# Side-chain preferences of a minibinder against a kinase binding protein

A helical phenylalanine distinguishes the site examined here on the target, a kinase binding protein. Glutamates and a lysine flank its ring, while another helix contributes a methionine and a tyrosine. The binder has 67 residues and meets this surface with two helices and a terminal loop.

Target sequence: MLLVFESQTHEAEKLIELLKKNGADAIFDESKTYGSNHISMALYQTVQAFKNKSNFADDFSLEYLIRLSGEKQISKALTFGVKNGSKRIGIIVDEEKKSNIINILGQPVAPGRYDKDFIIEYFEIVDIDNQIETEKKIFEKIALLNTKI

Starting binder: ETLEELKARFAREFSRMIRILLEEAERLIAQGEGGLEKARHRLAIAKAMKEFRDDVRAGEVEVYEDN

A model of the two together, with the target as the first chain:
């Protein structure tokens, strides 16, 4: 399941390790996503990569950032990760482990608050308000990872 | 929104994108050798989206609500 939290992140590396120990499968900056279709497609691609042994990383959470970013280069993938100053933390976690994450981060908030300027610049979007064309361009980038070794 | 309504909306959105990609591929194939590699990429992307849509329809993949 997806949980989103508002937080002022100051010690991101320690927070990431704590969340992973408590069952978080993916930890990302939700503001750098273009919504639920982007988040879901990246998760699907991650699961398929491990099933087909076409994963670029051994770590599931890092592979998710690779698929979310559409880039196998780790420095670009980590741009989508939680860092010091991140304000919207996205968590993918099994439902039975949800309470562990809530105990760390507090009450979740509604998803869907995006950094439009980041998305425009990173994905080279022409018209961010055209949802179909924006999603198509993002999904083209994500799907093209499947054509690499 | 119910889970079935969410899955249906998701499937419609992906089907529209798949159609756009297939139409682009057809135009690129009509260009001949200059378009064939670009058409191959469009078809590969459409295939990946179709597989995902079909697995969502089958209930094998979790989808999330959007605002």
């Amino acid at each position: 399941m997806l949980l989103v939290f508002e937080s002022q992140t100051h010690e991101a590396e320690k927070l990431i390790e704590l969340l992973k120990k408590n069952g978080a499968d993916a930890i990302f900056d939700e503001s750098k996503t273009y919504g639920s279709n982007h988040i879901s497609m990246a998760l699907y691609q991650t699961v398929q990569a491990f099933k087909n042994k076409s994963n670029f990383a051994d770590d599931f959470s890092l592979e998710y950032l690779i698929r979310l970013s559409g880039e196998k280069q780790i420095s670009k993938a980590l741009t989508f990760g939680v860092k010091n100053g991140s304000k919207r933390i996205g968590i993918i976690v099994d439902e039975e482990k949800k309470s562990n994450i809530i105990n760390i981060l507090g009450q979740p908030v509604a998803p869907g608050r995006y950094d439009k300027d980041f998305i425009i610049e990173y994905f080279e979007i022409v018209d961010i308000d055209n949802q179909i064309e924006t999603e198509k361009k993002i999904f083209e980038k994500i799907a093209l990872l499947n054509t690499k070794i | 929104e119910t889970l079935e309504e969410l899955k249906a909306r998701f499937a419609r959105e992906f089907s529209r994108m798949i159609r756009i990609l297939l139409e682009e591929a057809e135009r690129l194939i009509a260009q001949g050798e200059g378009g064939l590699e670009k058409a191959r990429h469009r078809l590969a992307i459409a295939k990946a989206m179709k597989e995902f849509r079909d697995d969502v329809r089958a209930g094998e993949v979790e989808v999330y609500e959007d605002n």

Every structure and outcome reflects a computational prediction, not a laboratory measurement. Each variant makes two edits to the incumbent, the best binder so far, so neither edit is tested alone.

## Variant 1

In the binder's second helix, methionine 49 changes to phenylalanine and aspartate 55 to tryptophan. Met49 rests against target Phe139, and Asp55 hydrogen-bonds to target Tyr44. The binder bearing these edits is predicted to engage the target about as tightly as the incumbent, which stays.

The new rings add target Met41 and Leu43, but hydrogen bonds to target Tyr44 and Asn37 disappear, perhaps cancelling the gain.

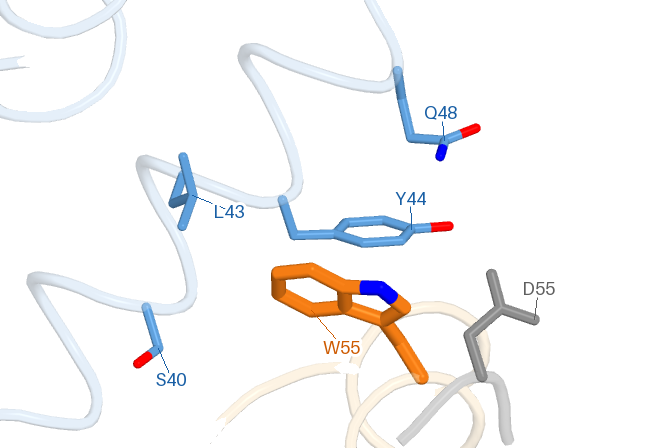
Aspartate 55 to tryptophan near target Leu43 and Tyr44, with the old side chain gray, the new one orange and target residues blue. In every panel, a dashed line is a polar contact in that particular model; the text follows the consensus of the predictions, so the two can differ.

## Variant 2

Isoleucine 20, touching target Lys136 from the first helix, changes to valine. Phenylalanine 52, set against target Ser40, Met41 and Tyr44 from the second, changes to tyrosine. Under these edits, predicted affinity holds roughly steady, and neither is kept.

Both replacements retain their partners, suggesting that similar shapes serve similarly here.

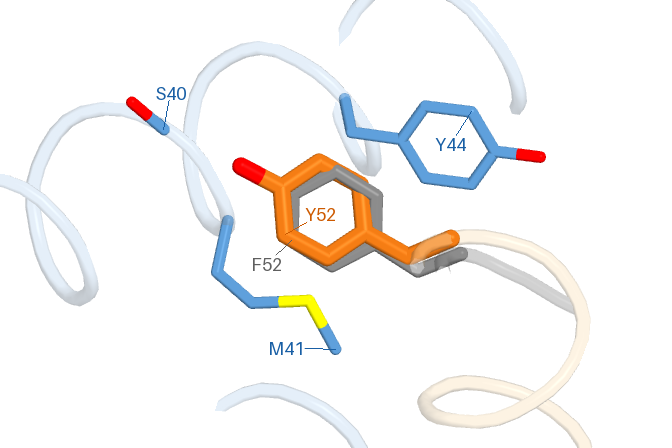
Phenylalanine 52 to tyrosine beside target Ser40, Met41 and Tyr44.

## Variant 3

Glutamate 24 changes to leucine and aspartate 66 to arginine. Helical Glu24 forms a salt bridge with target Lys136, and Asp66 in the loop touches target Ser36. With these swapped in, the design ends up a weaker predicted binder.

No reliable pose emerges. Losing the salt bridge or reversing the loop residue's charge could be responsible.

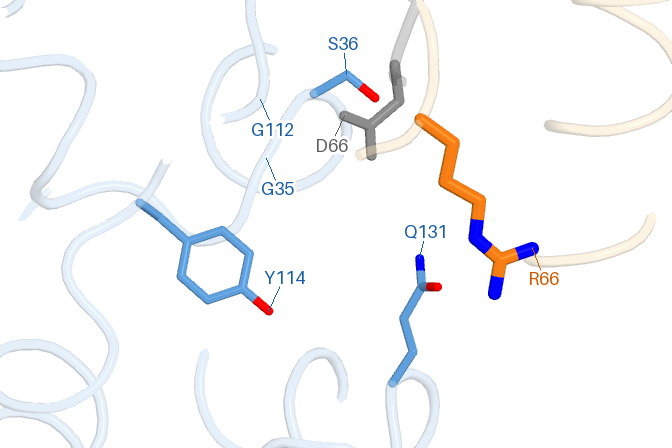
Aspartate 66 to arginine near target Gly35, Ser36 and Tyr114.

## Variant 4

Alanine 48 changes to isoleucine and methionine 49 to threonine. Ala48 only grazes target Met41, Gln45 and Ala143, while Met49 meets target Phe139. This variant is modelled as a better binder than the incumbent and replaces it.

Ile48 settles against target Met41 and Ala143, whereas Thr49 makes only glancing contact. The isoleucine plausibly fills space that alanine leaves empty.

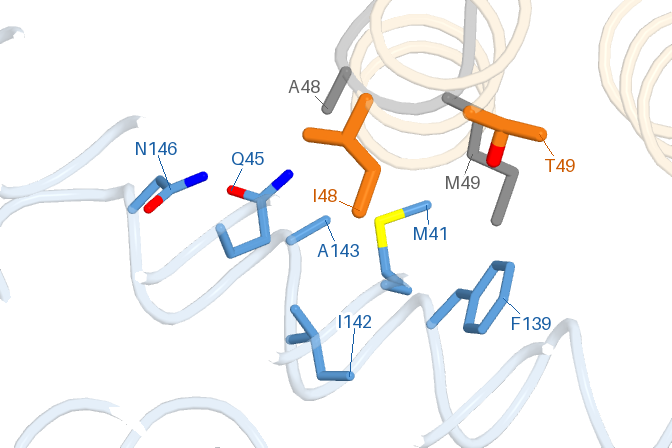
Alanine 48 to isoleucine and methionine 49 to threonine near target Met41, Phe139 and Ala143.

## Variant 5

Glutamate 13, hydrogen-bonded to target Asn37 from the first helix, changes to serine. Isoleucine 45, against target Phe139 and Glu140 from the second, changes to lysine. The variant is expected to bind far less tightly than the incumbent.

Its placement is uncertain. Lysine may suit the neighbouring ring poorly despite the nearby acid, and serine may be too short to reach a partner.

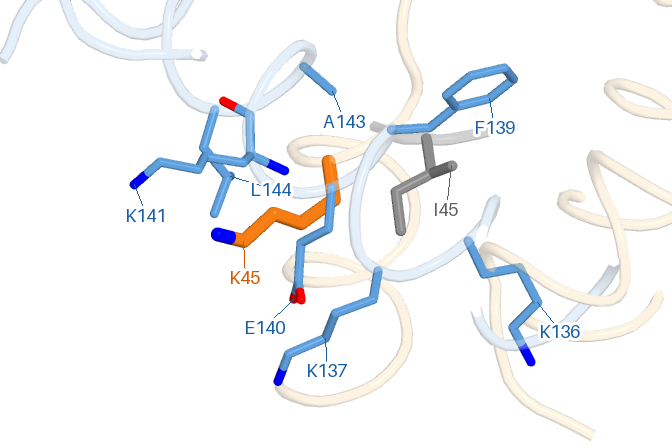
Isoleucine 45 to lysine, overlaid on the incumbent's pose near target Phe139 and Glu140.

## Variant 6

At the same positions, with the same initial contacts, glutamate 13 changes to tyrosine and isoleucine 45 to alanine. The binder bearing them is predicted to engage the target far more tightly and becomes the incumbent.

Tyr13 lies against target Gln131, Ile132 and Glu135, hydrogen-bonding to the last, while Ala45 still touches target Glu140. A neutral ring that donates a hydrogen bond probably suits this acidic patch, and alanine may ease the helices' fit.

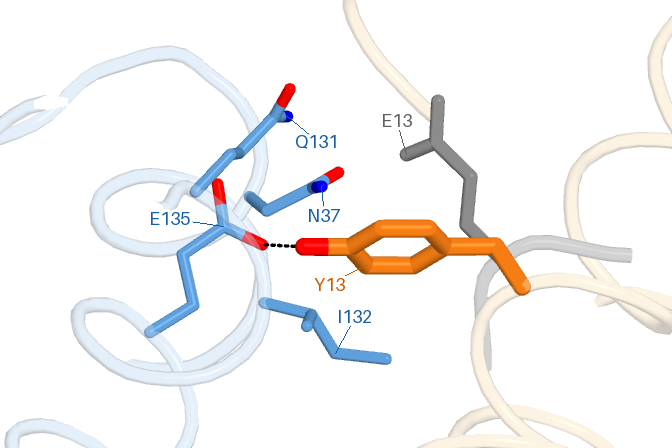
Glutamate 13 to tyrosine beside target Gln131, Ile132 and Glu135.

## Variant 7

Isoleucine 48 changes to alanine and phenylalanine 52 to leucine. Both originals touch target Met41, with Ile48 also reaching target Gln45 and Ala143. Under these edits, computed affinity falls sharply.

No dependable pose is found. Shrinking two side chains one helical turn apart probably leaves their shared patch underfilled.

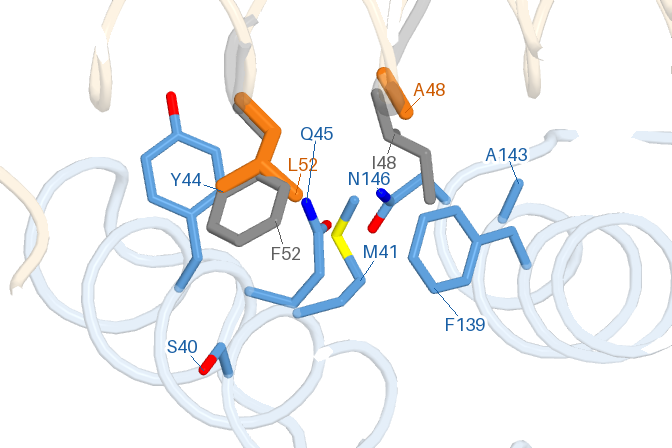
Isoleucine 48 to alanine and phenylalanine 52 to leucine, overlaid on the incumbent's pose near target Met41 and Tyr44.

## Variant 8

Methionine 17 and threonine 49 both change to isoleucine. From the first helix, Met17 spans target Ile132, Glu135, Lys136 and Phe139, and Thr49 now also meets that ring. The swap leaves a much weaker predicted binder.

Both isoleucines reach target Phe139, but Ile17 misses target Glu135, and other first-helix contacts lapse. Branching near the backbone may fit less well than methionine's flexible chain.

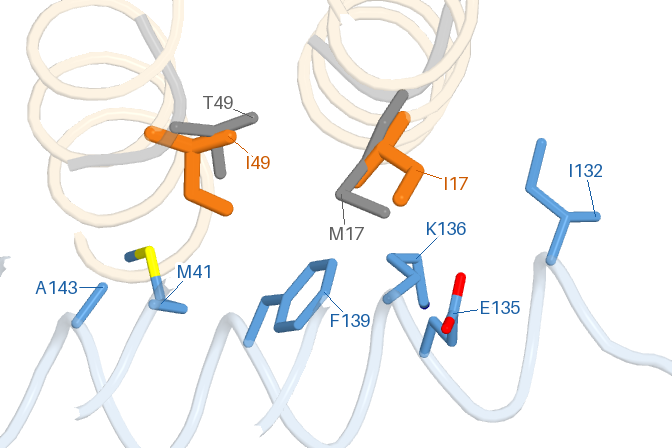
Methionine 17 and threonine 49 to isoleucine near target Glu135 and Phe139.

## Variant 9

Threonine 49, against target Phe139, changes to leucine. Aspartate 66, now hydrogen-bonded to target Ser36 and Tyr114, changes to glutamine. This variant is modelled as a far worse binder than the incumbent.

Gln66 keeps just a bond to target Ser36, suggesting a looser loop. Leu49 retains its partner but may displace binder Ile48, which loses target Met41 and Gln45.

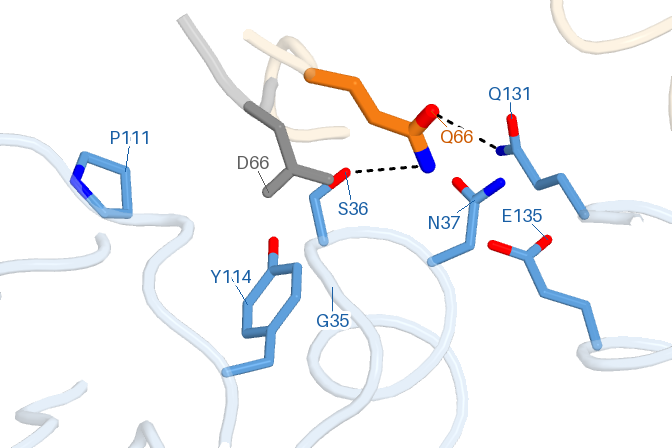
Aspartate 66 to glutamine beside target Gly35, Ser36 and Tyr114.

## Variant 10

Methionine 17 and phenylalanine 52, which cover the target patches around Phe139 and Met41 respectively, both change to leucine. The variant is expected to bind far less tightly.

It cannot be placed with confidence. Leucine preserves hydrophobicity, so reach and shape probably matter at one or both positions.

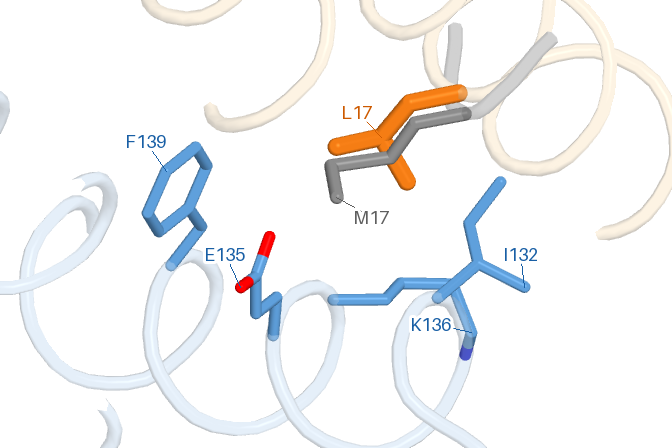
Methionine 17 to leucine, overlaid on the incumbent's pose near target Ile132 and Phe139.

## Variant 11

Arginine 16, against target Ile132, changes to proline, and aspartate 55, bonded to target Tyr44, to threonine. The resulting binder is predicted to engage the target far less tightly.

Pro16 makes no lasting contact, and Thr55 merely brushes target Tyr44. Lacking a backbone amide hydrogen, proline probably disturbs the first helix.

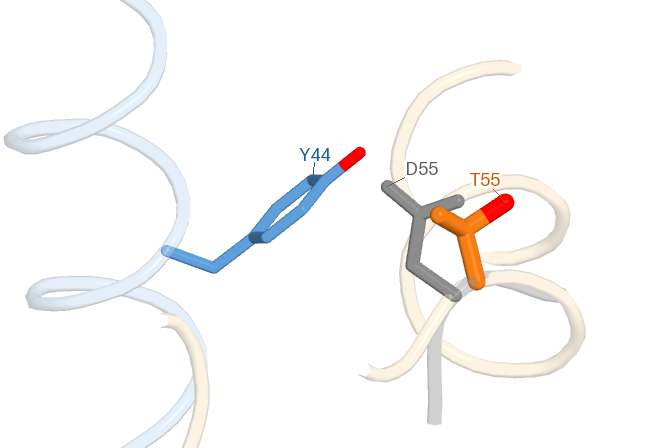
Aspartate 55 to threonine beside target Tyr44.

## Variant 12

Phenylalanine 52 changes to leucine and valine 63 to alanine. Phe52 covers target Ser40, Met41 and Tyr44, while Val63 in the loop scarcely reaches that serine. Under these edits, predicted affinity drops steeply.

The pose is unresolved. Leu52 has now fared badly alongside three different edits, which implicates loss of the ring without isolating it.

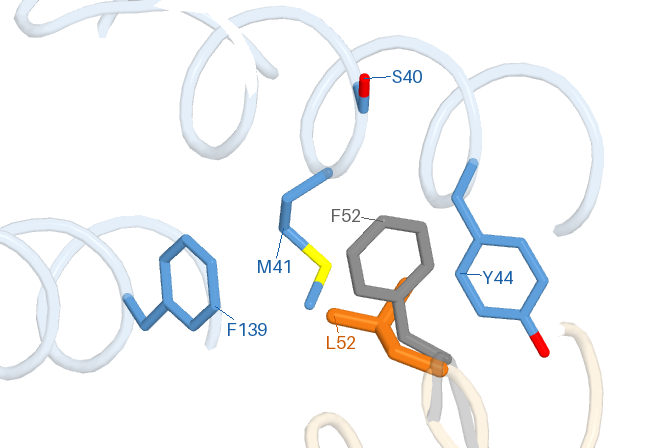
Phenylalanine 52 to leucine, overlaid on the incumbent's pose near target Ser40, Met41 and Tyr44.

## Variant 13

Threonine 49, against target Phe139, changes to valine, and phenylalanine 52, against target Met41 and its neighbours, to tryptophan. With these swapped in, the design becomes a much weaker predicted binder.

No trustworthy arrangement emerges. Tryptophan may be too bulky, although losing the threonine hydroxyl could contribute.

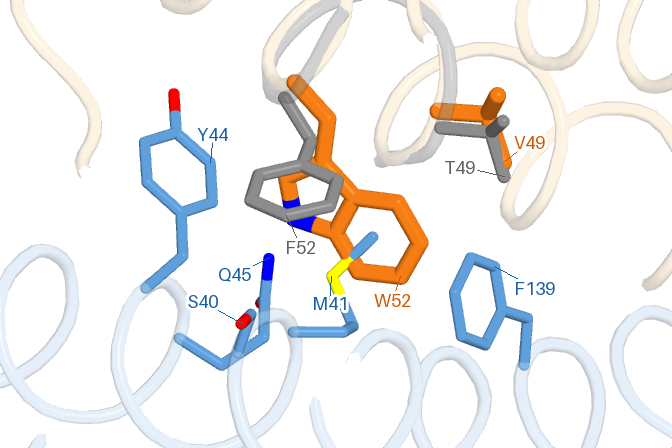
Threonine 49 to valine and phenylalanine 52 to tryptophan, overlaid on the incumbent's pose near target Met41, Tyr44 and Phe139.

## Variant 14

Aspartate 55, bonded to target Tyr44, changes to proline. Tyrosine 64, a loop residue against target Met1, Leu2, Ile39 and Leu43, changes to phenylalanine. This variant is modelled as a worse binder than the incumbent.

Phe64 keeps those partners and adds others, but binder Pro55 and Val61 both lose target Tyr44. Distortion of the second helix by proline seems the likelier cause.

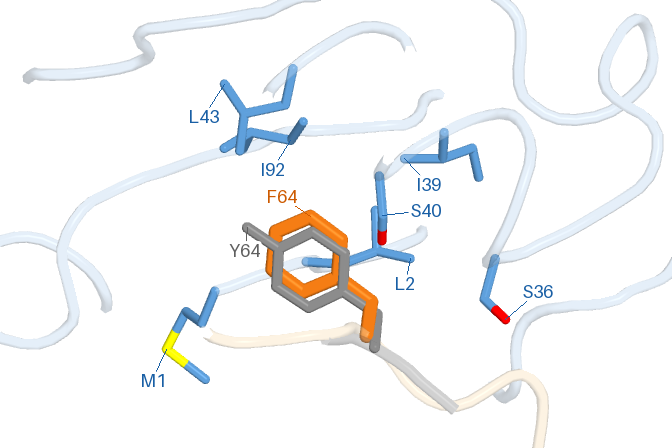
Tyrosine 64 to phenylalanine among target Met1, Leu2, Ile39 and Leu43.

## Variant 15

Phenylalanine 14 and threonine 49 both change to valine. They meet target Phe139 from different helices, and Phe14 also touches target Asn37. The variant is expected to bind far less tightly.

Val49 maintains its contact, whereas Val14 holds none consistently, probably because it lacks the ring's reach.

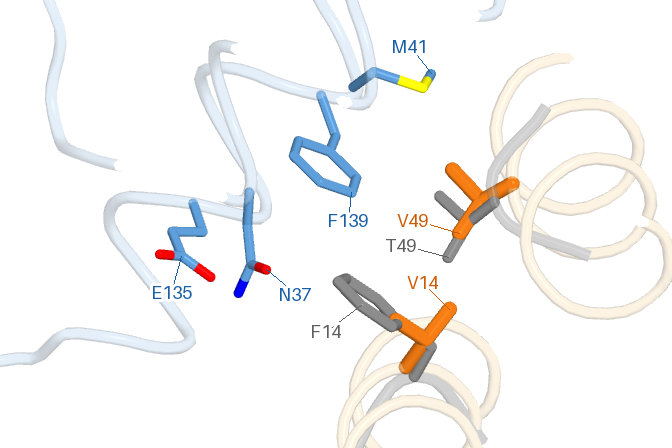
Phenylalanine 14 and threonine 49 to valine near target Asn37 and Phe139.

## Variant 16

Glutamate 24, paired with target Lys136, changes to leucine, and phenylalanine 52, on the target's Met41 patch, to glutamine. The binder bearing both is predicted to engage the target far less tightly.

Its position is uncertain. Removing a salt bridge while putting a polar amide on a largely nonpolar patch plausibly weakens both helices' hold.

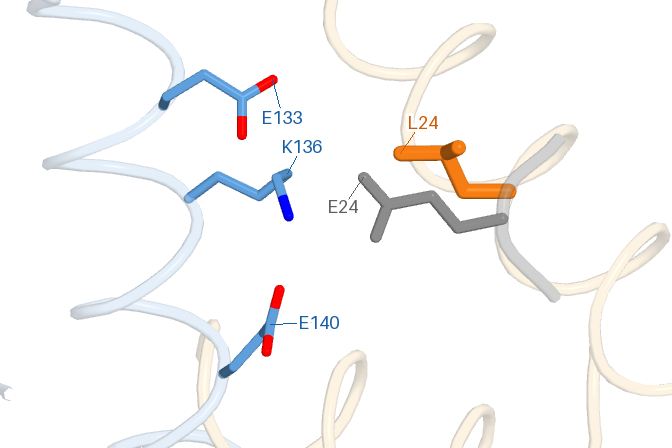
Glutamate 24 to leucine, overlaid on the incumbent's pose near target Glu133, Lys136 and Glu140.

## Variant 17

Methionine 17, on the target's Phe139 patch, changes to arginine, and valine 61, touching target Tyr44 from the loop, to tyrosine. The swap yields a much weaker predicted binder.

The pose shifts: Arg17 hydrogen-bonds to target Ser36, Tyr61 finds no stable partner, and binder Tyr13 loses contacts. The methionine's seat probably accommodates a bulky charged group poorly.

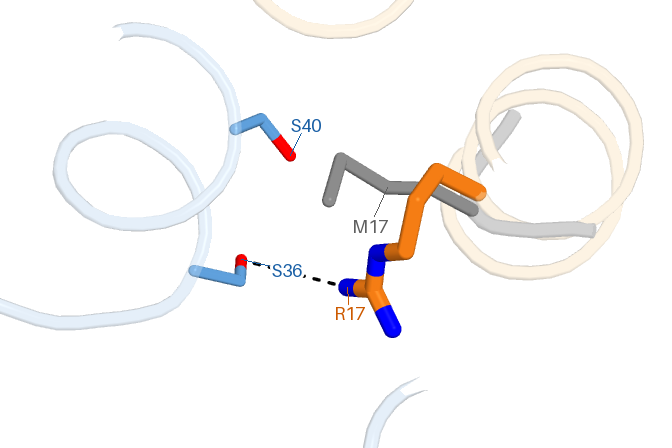
Methionine 17 to arginine near target Ser36 and Ser40, with the incumbent overlaid on the variant's pose.

## Variant 18

Phenylalanine 10, which skims target Asn37 from the first helix, changes to leucine, and aspartate 55, bonded to target Tyr44, to alanine. This variant is modelled as a better binder than the incumbent, and both edits are kept.

Leu10 remains peripheral, and Ala55 touches target Tyr44 without the hydrogen bond. Binder Tyr64 gains a bond to the backbone of target Leu2. The local contacts do not readily explain the improvement, though both new residues favor helices and may steady the fold.

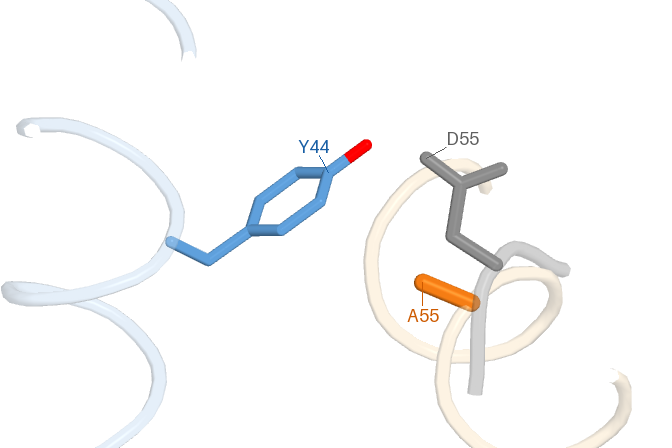
Aspartate 55 to alanine beside target Tyr44.

## What the predictions favor

Variant 18 is the best design overall and is predicted to bind far better than the start. It carries Leu10, Tyr13, Ala45, Ile48, Thr49 and Ala55.

Final binder: ETLEELKARLARYFSRMIRILLEEAERLIAQGEGGLEKARHRLAAAKITKEFRDAVRAGEVEVYEDN

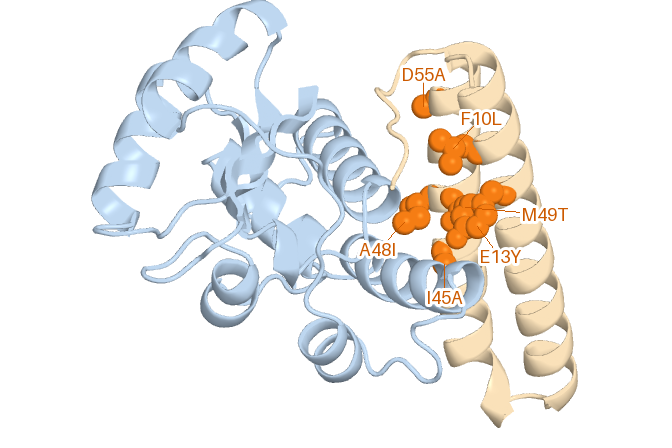
The final complex, with the target pale blue, the binder pale orange and side chains that differ from the start as orange spheres.

On the binder's first helix, the predictions favor tyrosine at 13 beside target Glu135, with an aromatic ring at 14 and a flexible methionine at 17 against target Phe139. An acid at 24 pairs with target Lys136. On the second helix, they favor isoleucine at 48 and phenylalanine at 52 over target Met41, with tyrosine apparently tolerated at 52 and small residues at 45, 49 and 55. In the loop, a ring at 64 and aspartate at 66 hold the region around target Ser36.

The predictions disfavor helical prolines, positive charge at 17, 45 or 66, branched replacements at 14 or 17, and leucine, glutamine or tryptophan at 52. Each preference is inferred from paired edits, but together they suggest that this target selects for side-chain shape and reach as well as hydrophobicity.